Side-chain swaps in a minibinder against GreA

The target is transcription elongation factor GreA from Bacteria candidate phyla.

Target sequence: MEKYFTKEGLEKLKAELNYLRKVKQKEIAQAINKAAAFGDLSENAAYHQAKEELAFLRGRLAELEKIIANAQVIEPHSSDHSVITLGSKIEIEQSGKKEKFQIVLPAEADLAAGKISSQSPLGKALLGKKAGEKIEIDAPKGKICWKIIKVS

Starting minibinder sequence: PSDEELTMEVLEKAVPKVAILSPEAKGKPENVSVNDLIQYVKYLYKRAEDPFRKKILRMAIRTLRKLQ

Here is the predicted structure of the unmutated complex.
Amino acid sequence: MEKYFTKEGLEKLKAELNYLRKVKQKEIAQAINKAAAFGDLSENAAYHQAKEELAFLRGRLAELEKIIANAQVIEPHSSDHSVITLGSKIEIEQSGKKEKFQIVLPAEADLAAGKISSQSPLGKALLGKKAGEKIEIDAPKGKICWKIIKVS
Amino acid sequence: PSDEELTMEVLEKAVPKVAILSPEAKGKPENVSVNDLIQYVKYLYKRAEDPFRKKILRMAIRTLRKLQ
């Protein structure tokens, strides 16, 4: 589950939550009420479809509420270059091998250019960390460990 | 070791790294796409300075492209 967001990214999630609460939920409730007017509800495909959409909506609302409640905003390209934020260029080391990446928004990801998504497992683990720290990522074959050498 | 063995070693070591670099793979090697592997090996190629290493990485890219 993602923990770190830009201000812009968090605002987009809040806007989605607002949209789902104020517009989409009302539309689905209206669809249910219209379908209910057609008689035997147990056989009504439109009613069952609307109920399924409502269940999905409620699940998405709960997920967004949880994400937003636990979110920590990071400023892109902050003045404190020792802390990894969106836009940070990092150097990490695993078993003596060094790699350089830049953490970017998902739409800007370009692995061939060393730009990794903030939503990738590695990107998520790096956000909020400092040079000198070690990170671990759980993988099927065990934990993968890196040391953060440099942040700029 | 032969060039082909070195090429396969690059690919074998790349899969678990790409699994954590790609949001779509979600840390699972079985979800790693050929295209994402190609992108990561291109990243390695751009950063390599040794001509022999570049040759092996180029061979790895060529091998992966045959799978597309």

All structures and changes in binding described here are computed predictions, untested by experiment.

The first variant swaps A19Y and Y43N into the starting binder, and the pair is predicted to be strongly deleterious. In the parent, meaning the best design so far, binder Y43 hydrogen-bonds to the backbone of target K100 and lies against target F101, A112 and G114. Asparagine probably cannot cover this surface, although the variant yields no reliable complex and A19Y may also contribute.

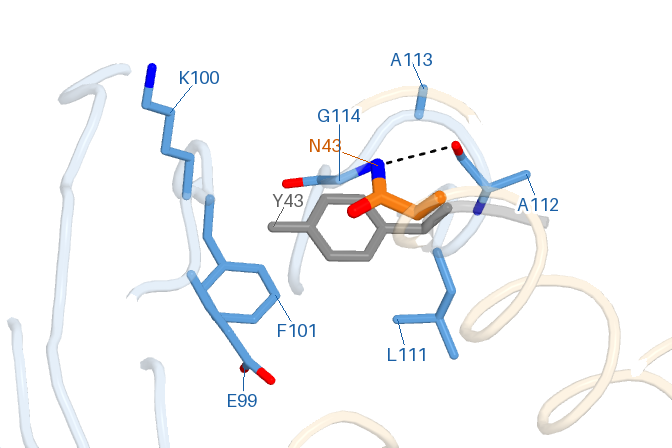
Y43N near target K100, F101 and A112, with the old side chain gray, the new one orange and target residues blue. Each close-up shows one of several predicted models, with close polar atoms joined by dashes; the text follows the consensus of the predictions, so the two can differ.

A19R with L21G is also predicted to be highly deleterious. Binder A19 only grazes target P121, whereas L21 rests on the hydrophobic target residues F101, L111 and L122. Glycine leaves no side chain to cover them, a plausible reason why the variant cannot be placed with confidence.

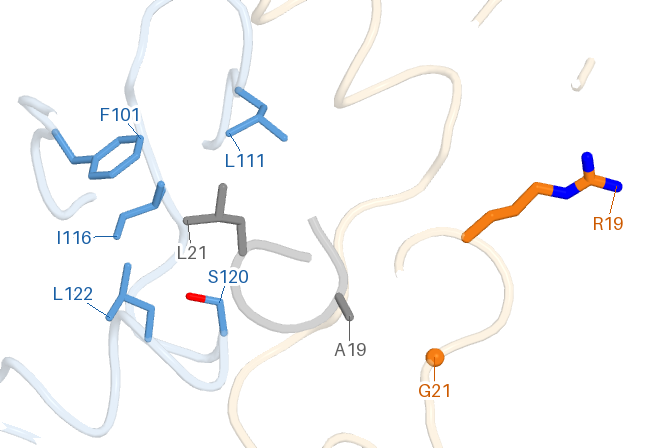
L21G and A19R, overlaid on the parent's pose, near target F101, L111 and L122.

For Y40H and L44Y, the prediction is strongly deleterious. Binder Y40 hydrogen-bonds to target E99 and leans on target L111, and the shorter histidine may be unable to do both. Tyrosine at binder position 44 could also crowd that glutamate, but the modelled complex is too uncertain to tell.

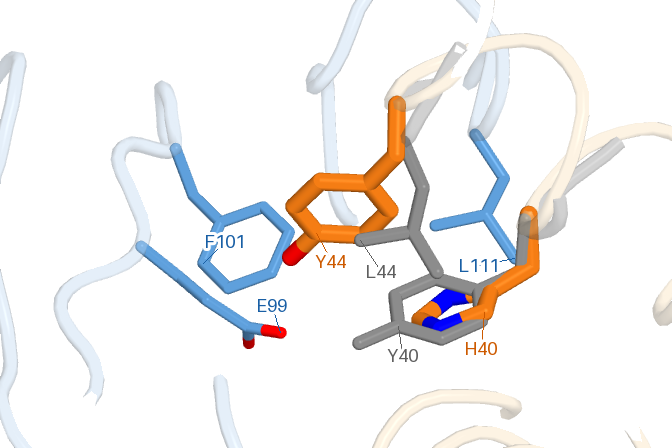
Y40H and L44Y, overlaid on the parent's pose, with target E99, F101 and L111.

Combining L21I with R47K has a large deleterious effect in the prediction. Lysine preserves the binder's positive charge near target K100, and isoleucine preserves hydrophobicity while branching closer to the backbone. No dependable pose emerges, which may mean that the target patch under binder L21 is sensitive to shape.

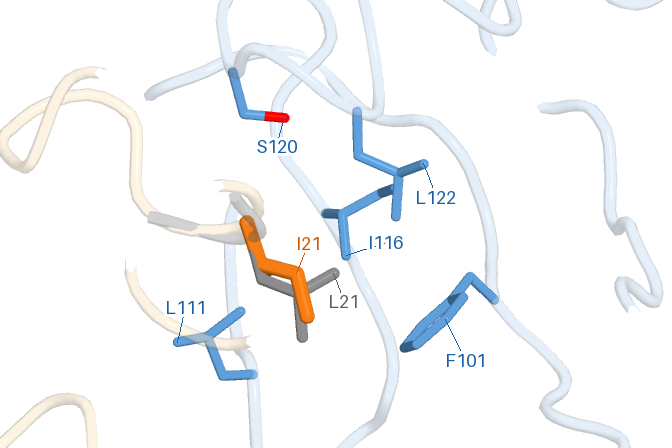
L21I among target F101, L111, I116 and L122.

The swaps Y43E and R47V are predicted to be severely deleterious. Valine removes a positive charge beside target K100, but glutamate replaces the binder's aromatic ring with a negative charge near target E99. Lost packing and new repulsion could outweigh any relief, though the binding mode is unresolved.

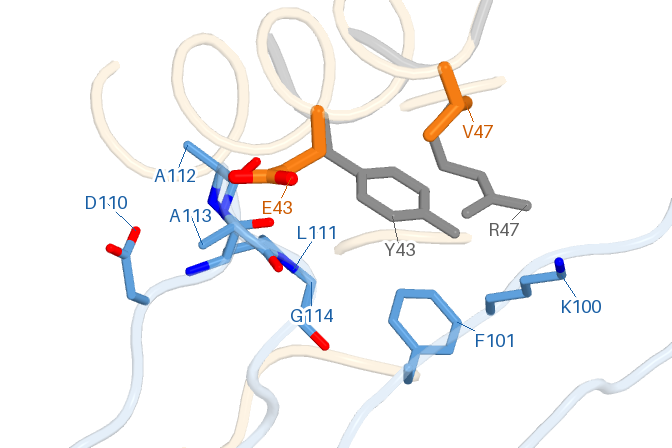
Y43E and R47V, overlaid on the parent's pose, near target K100, F101 and A112.

A variant carrying L44F and K46R is predicted to be strongly deleterious. In the parent, binder L44 only brushes target E99, and binder K46 does the same at target A112 and A113. Such slight contacts do not explain why the variant lacks a reliable pose.

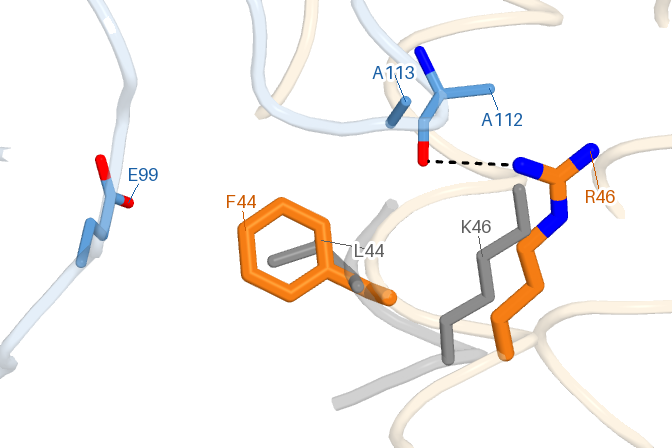
L44F and K46R beside target E99, A112 and A113.

With L21F and Y43F, the predicted effect is again highly deleterious, and no trustworthy complex forms. Phenylalanine at binder position 43 keeps the ring but lacks the hydroxyl needed to bond to the backbone of target K100. At position 21 it adds bulk where leucine already fits. Either swap could be responsible.

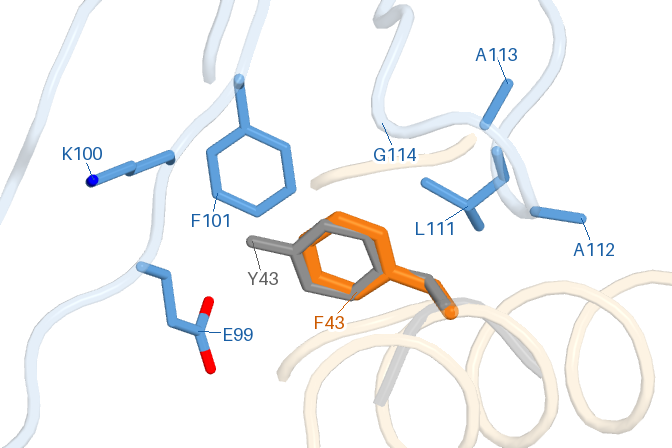
Y43F near target E99, K100, F101 and G114.

K17M together with L44V is predicted to be strongly beneficial. Binder K17 forms a salt bridge with target E99, whereas M17 lies against target E99, F101 and W146. A flexible, nonpolar methionine plausibly suits these aromatic rings better than a charged amine does. Elsewhere, binder Y43 gains a hydrogen bond to target E99 and binder K46 gains one to the backbone of target A112, while binder I20 loses its packing against target P121. Since V44 makes no steady contact, methionine is the likelier cause, although it is not tested alone. Both swaps pass into the new parent.

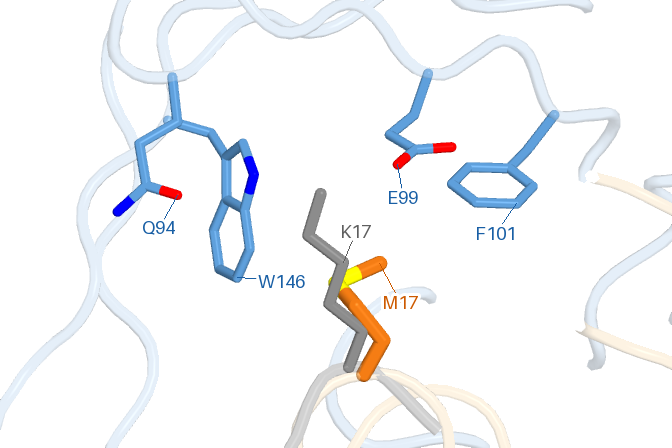
K17M among target E99, F101 and W146.

On this parent, D36I and K46F are predicted to be strongly deleterious. Binder position 36 only skims target L111 with either side chain. Phenylalanine cannot reproduce the hydrogen bond from binder K46 to target A112, and the bond from binder Y40 to target E99 also disappears. The added hydrophobic groups thus appear to bring no compensating packing.

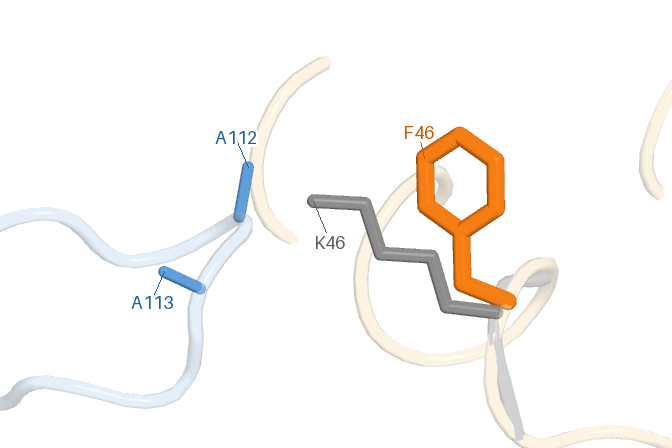
K46F beside target A112 and A113.

Pairing A19M with Q39I gives a strongly deleterious prediction. Binder Q39 lies across target L111 and A112, where a branched isoleucine may fit poorly, and methionine adds bulk near target P121. Without a credible pose, neither explanation can be checked.

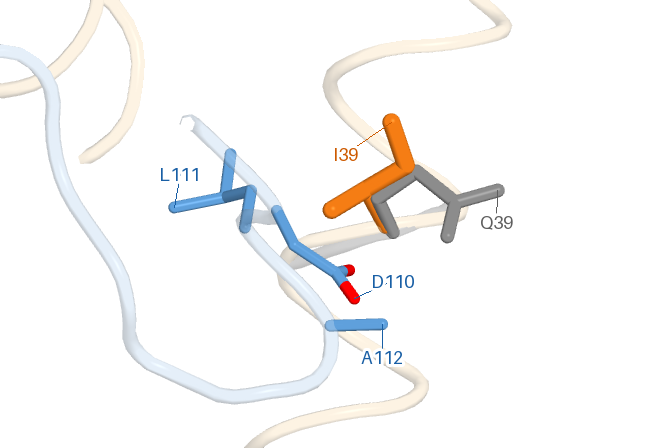
Q39I, overlaid on the parent's pose, near target D110, L111 and A112.

Y40R and R47Q are together predicted to be highly deleterious, leaving the binder's placement uncertain. Binder R47 hardly reaches target K100 in this parent, so Y40 seems the greater loss. Arginine could in principle pair with target E99, but it may be a poor substitute for a ring against target L111.

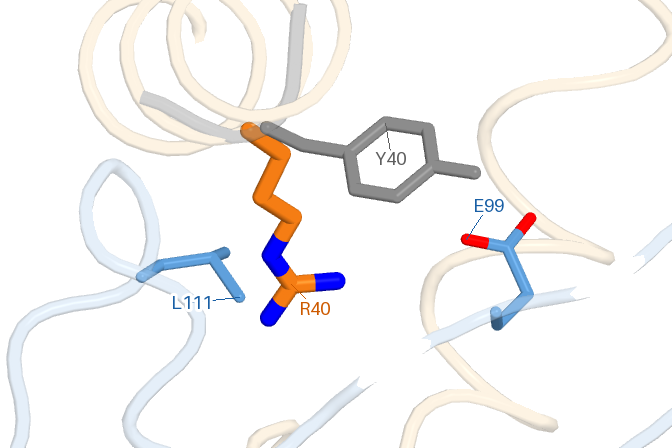
Y40R, overlaid on the parent's pose, with target E99 and L111.

The variant with K13D and S22K is predicted to be deleterious. Binder D13 turns a like-charge encounter with target K97 into a salt bridge, and binder K22 and V18 settle against target L111. Binder Y43 gains contact with target A113 but loses its hydrogen bond to target E99. That loss may outweigh the gains, though the contacts give no clear explanation.

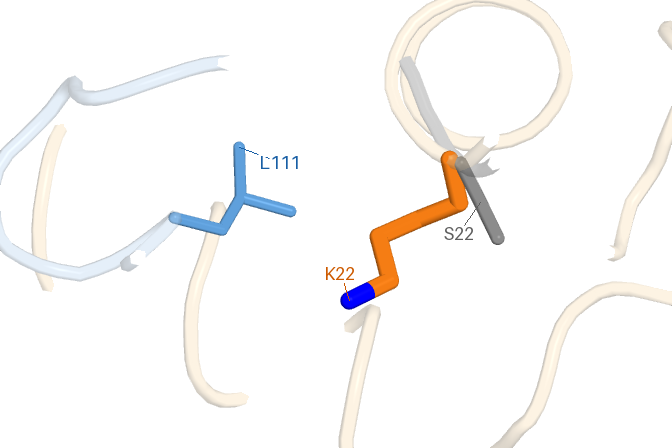
S22K next to target L111.

When Q39S accompanies R47K, the predicted outcome is severely deleterious. Binder S39 still meets target L111 and A112, and binder K47 only grazes target K98, E99 and K100. The clearest difference is indirect: binder Y40 loses its hydrogen bond to target E99, as it does with D36I and K46F, suggesting that this bond matters.

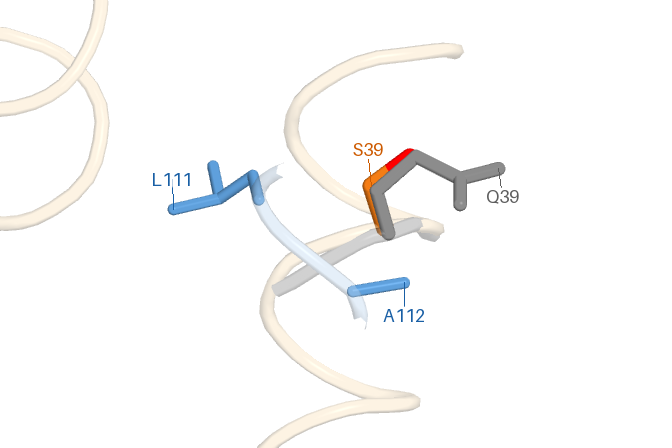
Q39S beside target L111 and A112.

P1Q with V44L is predicted to be beneficial. Binder position 1 has no steady target contact before or after, while the restored L44 lightly touches target E99, and binder K46 loses its bond to target A112. These contacts do not account for the gain, though leucine generally suits a helix better than valine and may steady the binder's second helix. This variant becomes the parent.

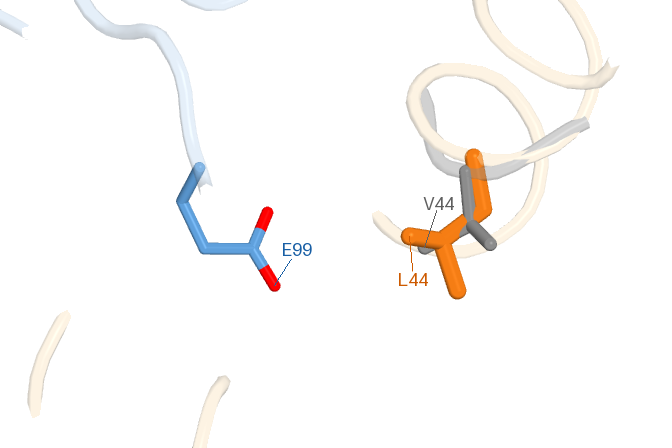
V44L near target E99.

Introducing I20D and L21Y is predicted to be strongly deleterious. Binder I20 nestles against target L122, I137 and W146, and binder L21 against target F101, L111, I116 and L122. Aspartate would bury a charge in this nonpolar surface and tyrosine could overfill it, consistent with the absence of a reliable complex.

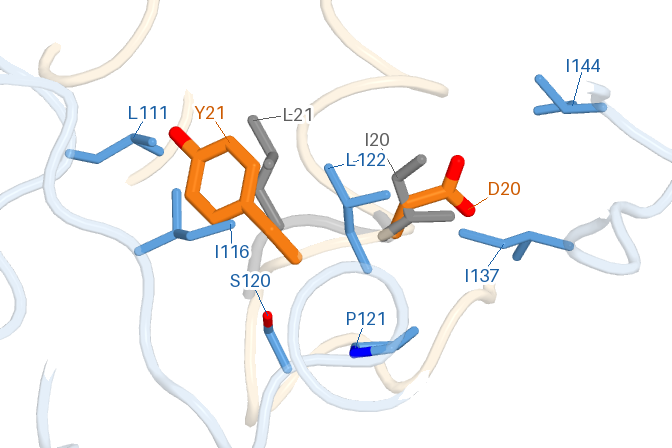
L21Y and I20D, overlaid on the parent's pose, near target L111, L122 and I137.

For S22P with K46L, the prediction is highly deleterious. The parent's residues make only glancing contacts, S22 with target S120 and P121, and K46 with target A112 and A113. Proline might distort the loop after the binder's first helix, but no dependable pose is available to show this.

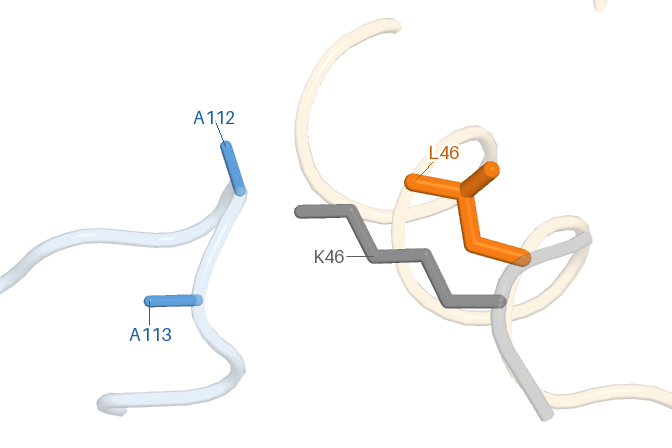
K46L beside target A112 and A113.

A19G and Y43R carry a large deleterious effect in the prediction, with no well-defined binding mode. Glycine may loosen the binder's first helix. Arginine is unlikely to mimic binder Y43, whose ring rests on target F101 while its hydroxyl reaches target E99 and the K100 backbone.

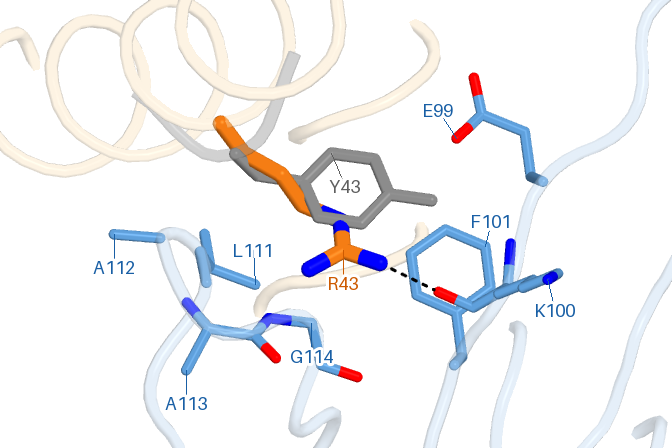
Y43R near target E99, K100 and F101.

The combination of I20V and S22V is predicted to be beneficial. Binder V20 keeps the backbone hydrogen bond to target L122 and the packing against target L122, I137 and W146, and adds contact with target P121. The smaller side chain may seat more closely, while binder V22 only brushes target L111, S120 and P121. The effects of the swaps cannot be separated, and both enter the parent.

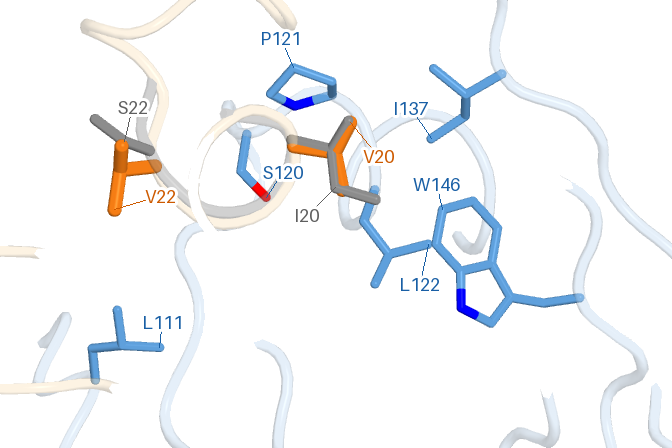
I20V and S22V among target P121, L122, I137 and W146.

G27I with K42W is predicted to be strongly deleterious. Binder I27 reaches target P121, but binder V20 loses that contact, and binder M17 no longer packs against target E99 and F101. Binder W42 only skims target A112, on which the lysine rests in the parent. Added bulk at the edges may displace the central hydrophobic residues, and the parent is retained.

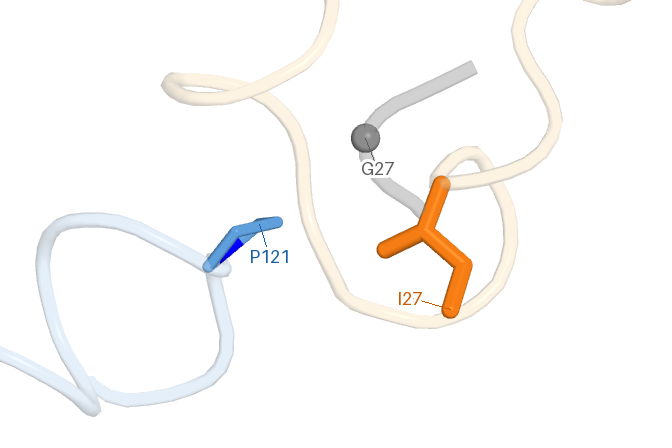
G27I near target P121, with the parent overlaid on the variant's pose.

The best design overall carries P1Q, K17M, I20V and S22V, with position 44 back at its original leucine. Relative to the start, these swaps are together predicted to be strongly beneficial, and the interface is modelled with confidence.

Final sequence: QSDEELTMEVLEKAVPMVAVLVPEAKGKPENVSVNDLIQYVKYLYKRAEDPFRKKILRMAIRTLRKLQ

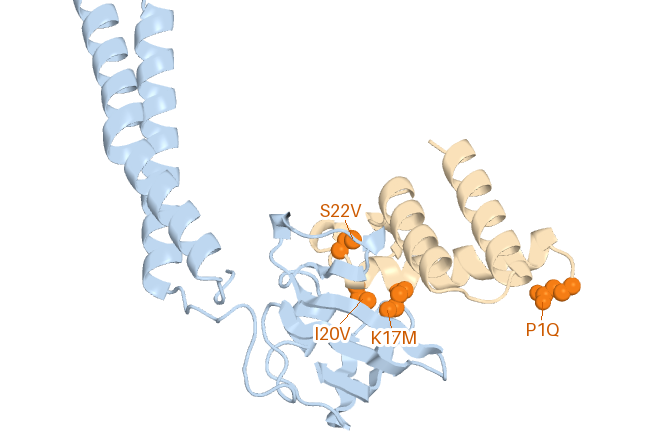
The final complex, with the target pale blue, the binder pale orange and side chains that differ from the start as orange spheres.

Against GreA, the predictions favor a first helix that presents nonpolar side chains of moderate size. Binder M17, V20 and L21 together cover target F101, L111, I116, P121, L122, I137 and W146, with the V20 backbone bonded to that of target L122. In the following loop, binder P23 rests on target S117, Q119 and S120, and binder P29 on target P140.

On the second helix, the predictions favor tyrosine at positions 40 and 43, each offering a ring for packing and a hydroxyl for target E99, with Y43 also bonding to the backbone of target K100. Binder Q39 and K42 flank target A112, and leucine appears preferable to valine at position 44. Because the swaps come in pairs, individual preferences remain inferences. The patterns to avoid are replacing either tyrosine, reshaping L21, placing a charge at position 20, and adding peripheral bulk at the expense of the central contacts.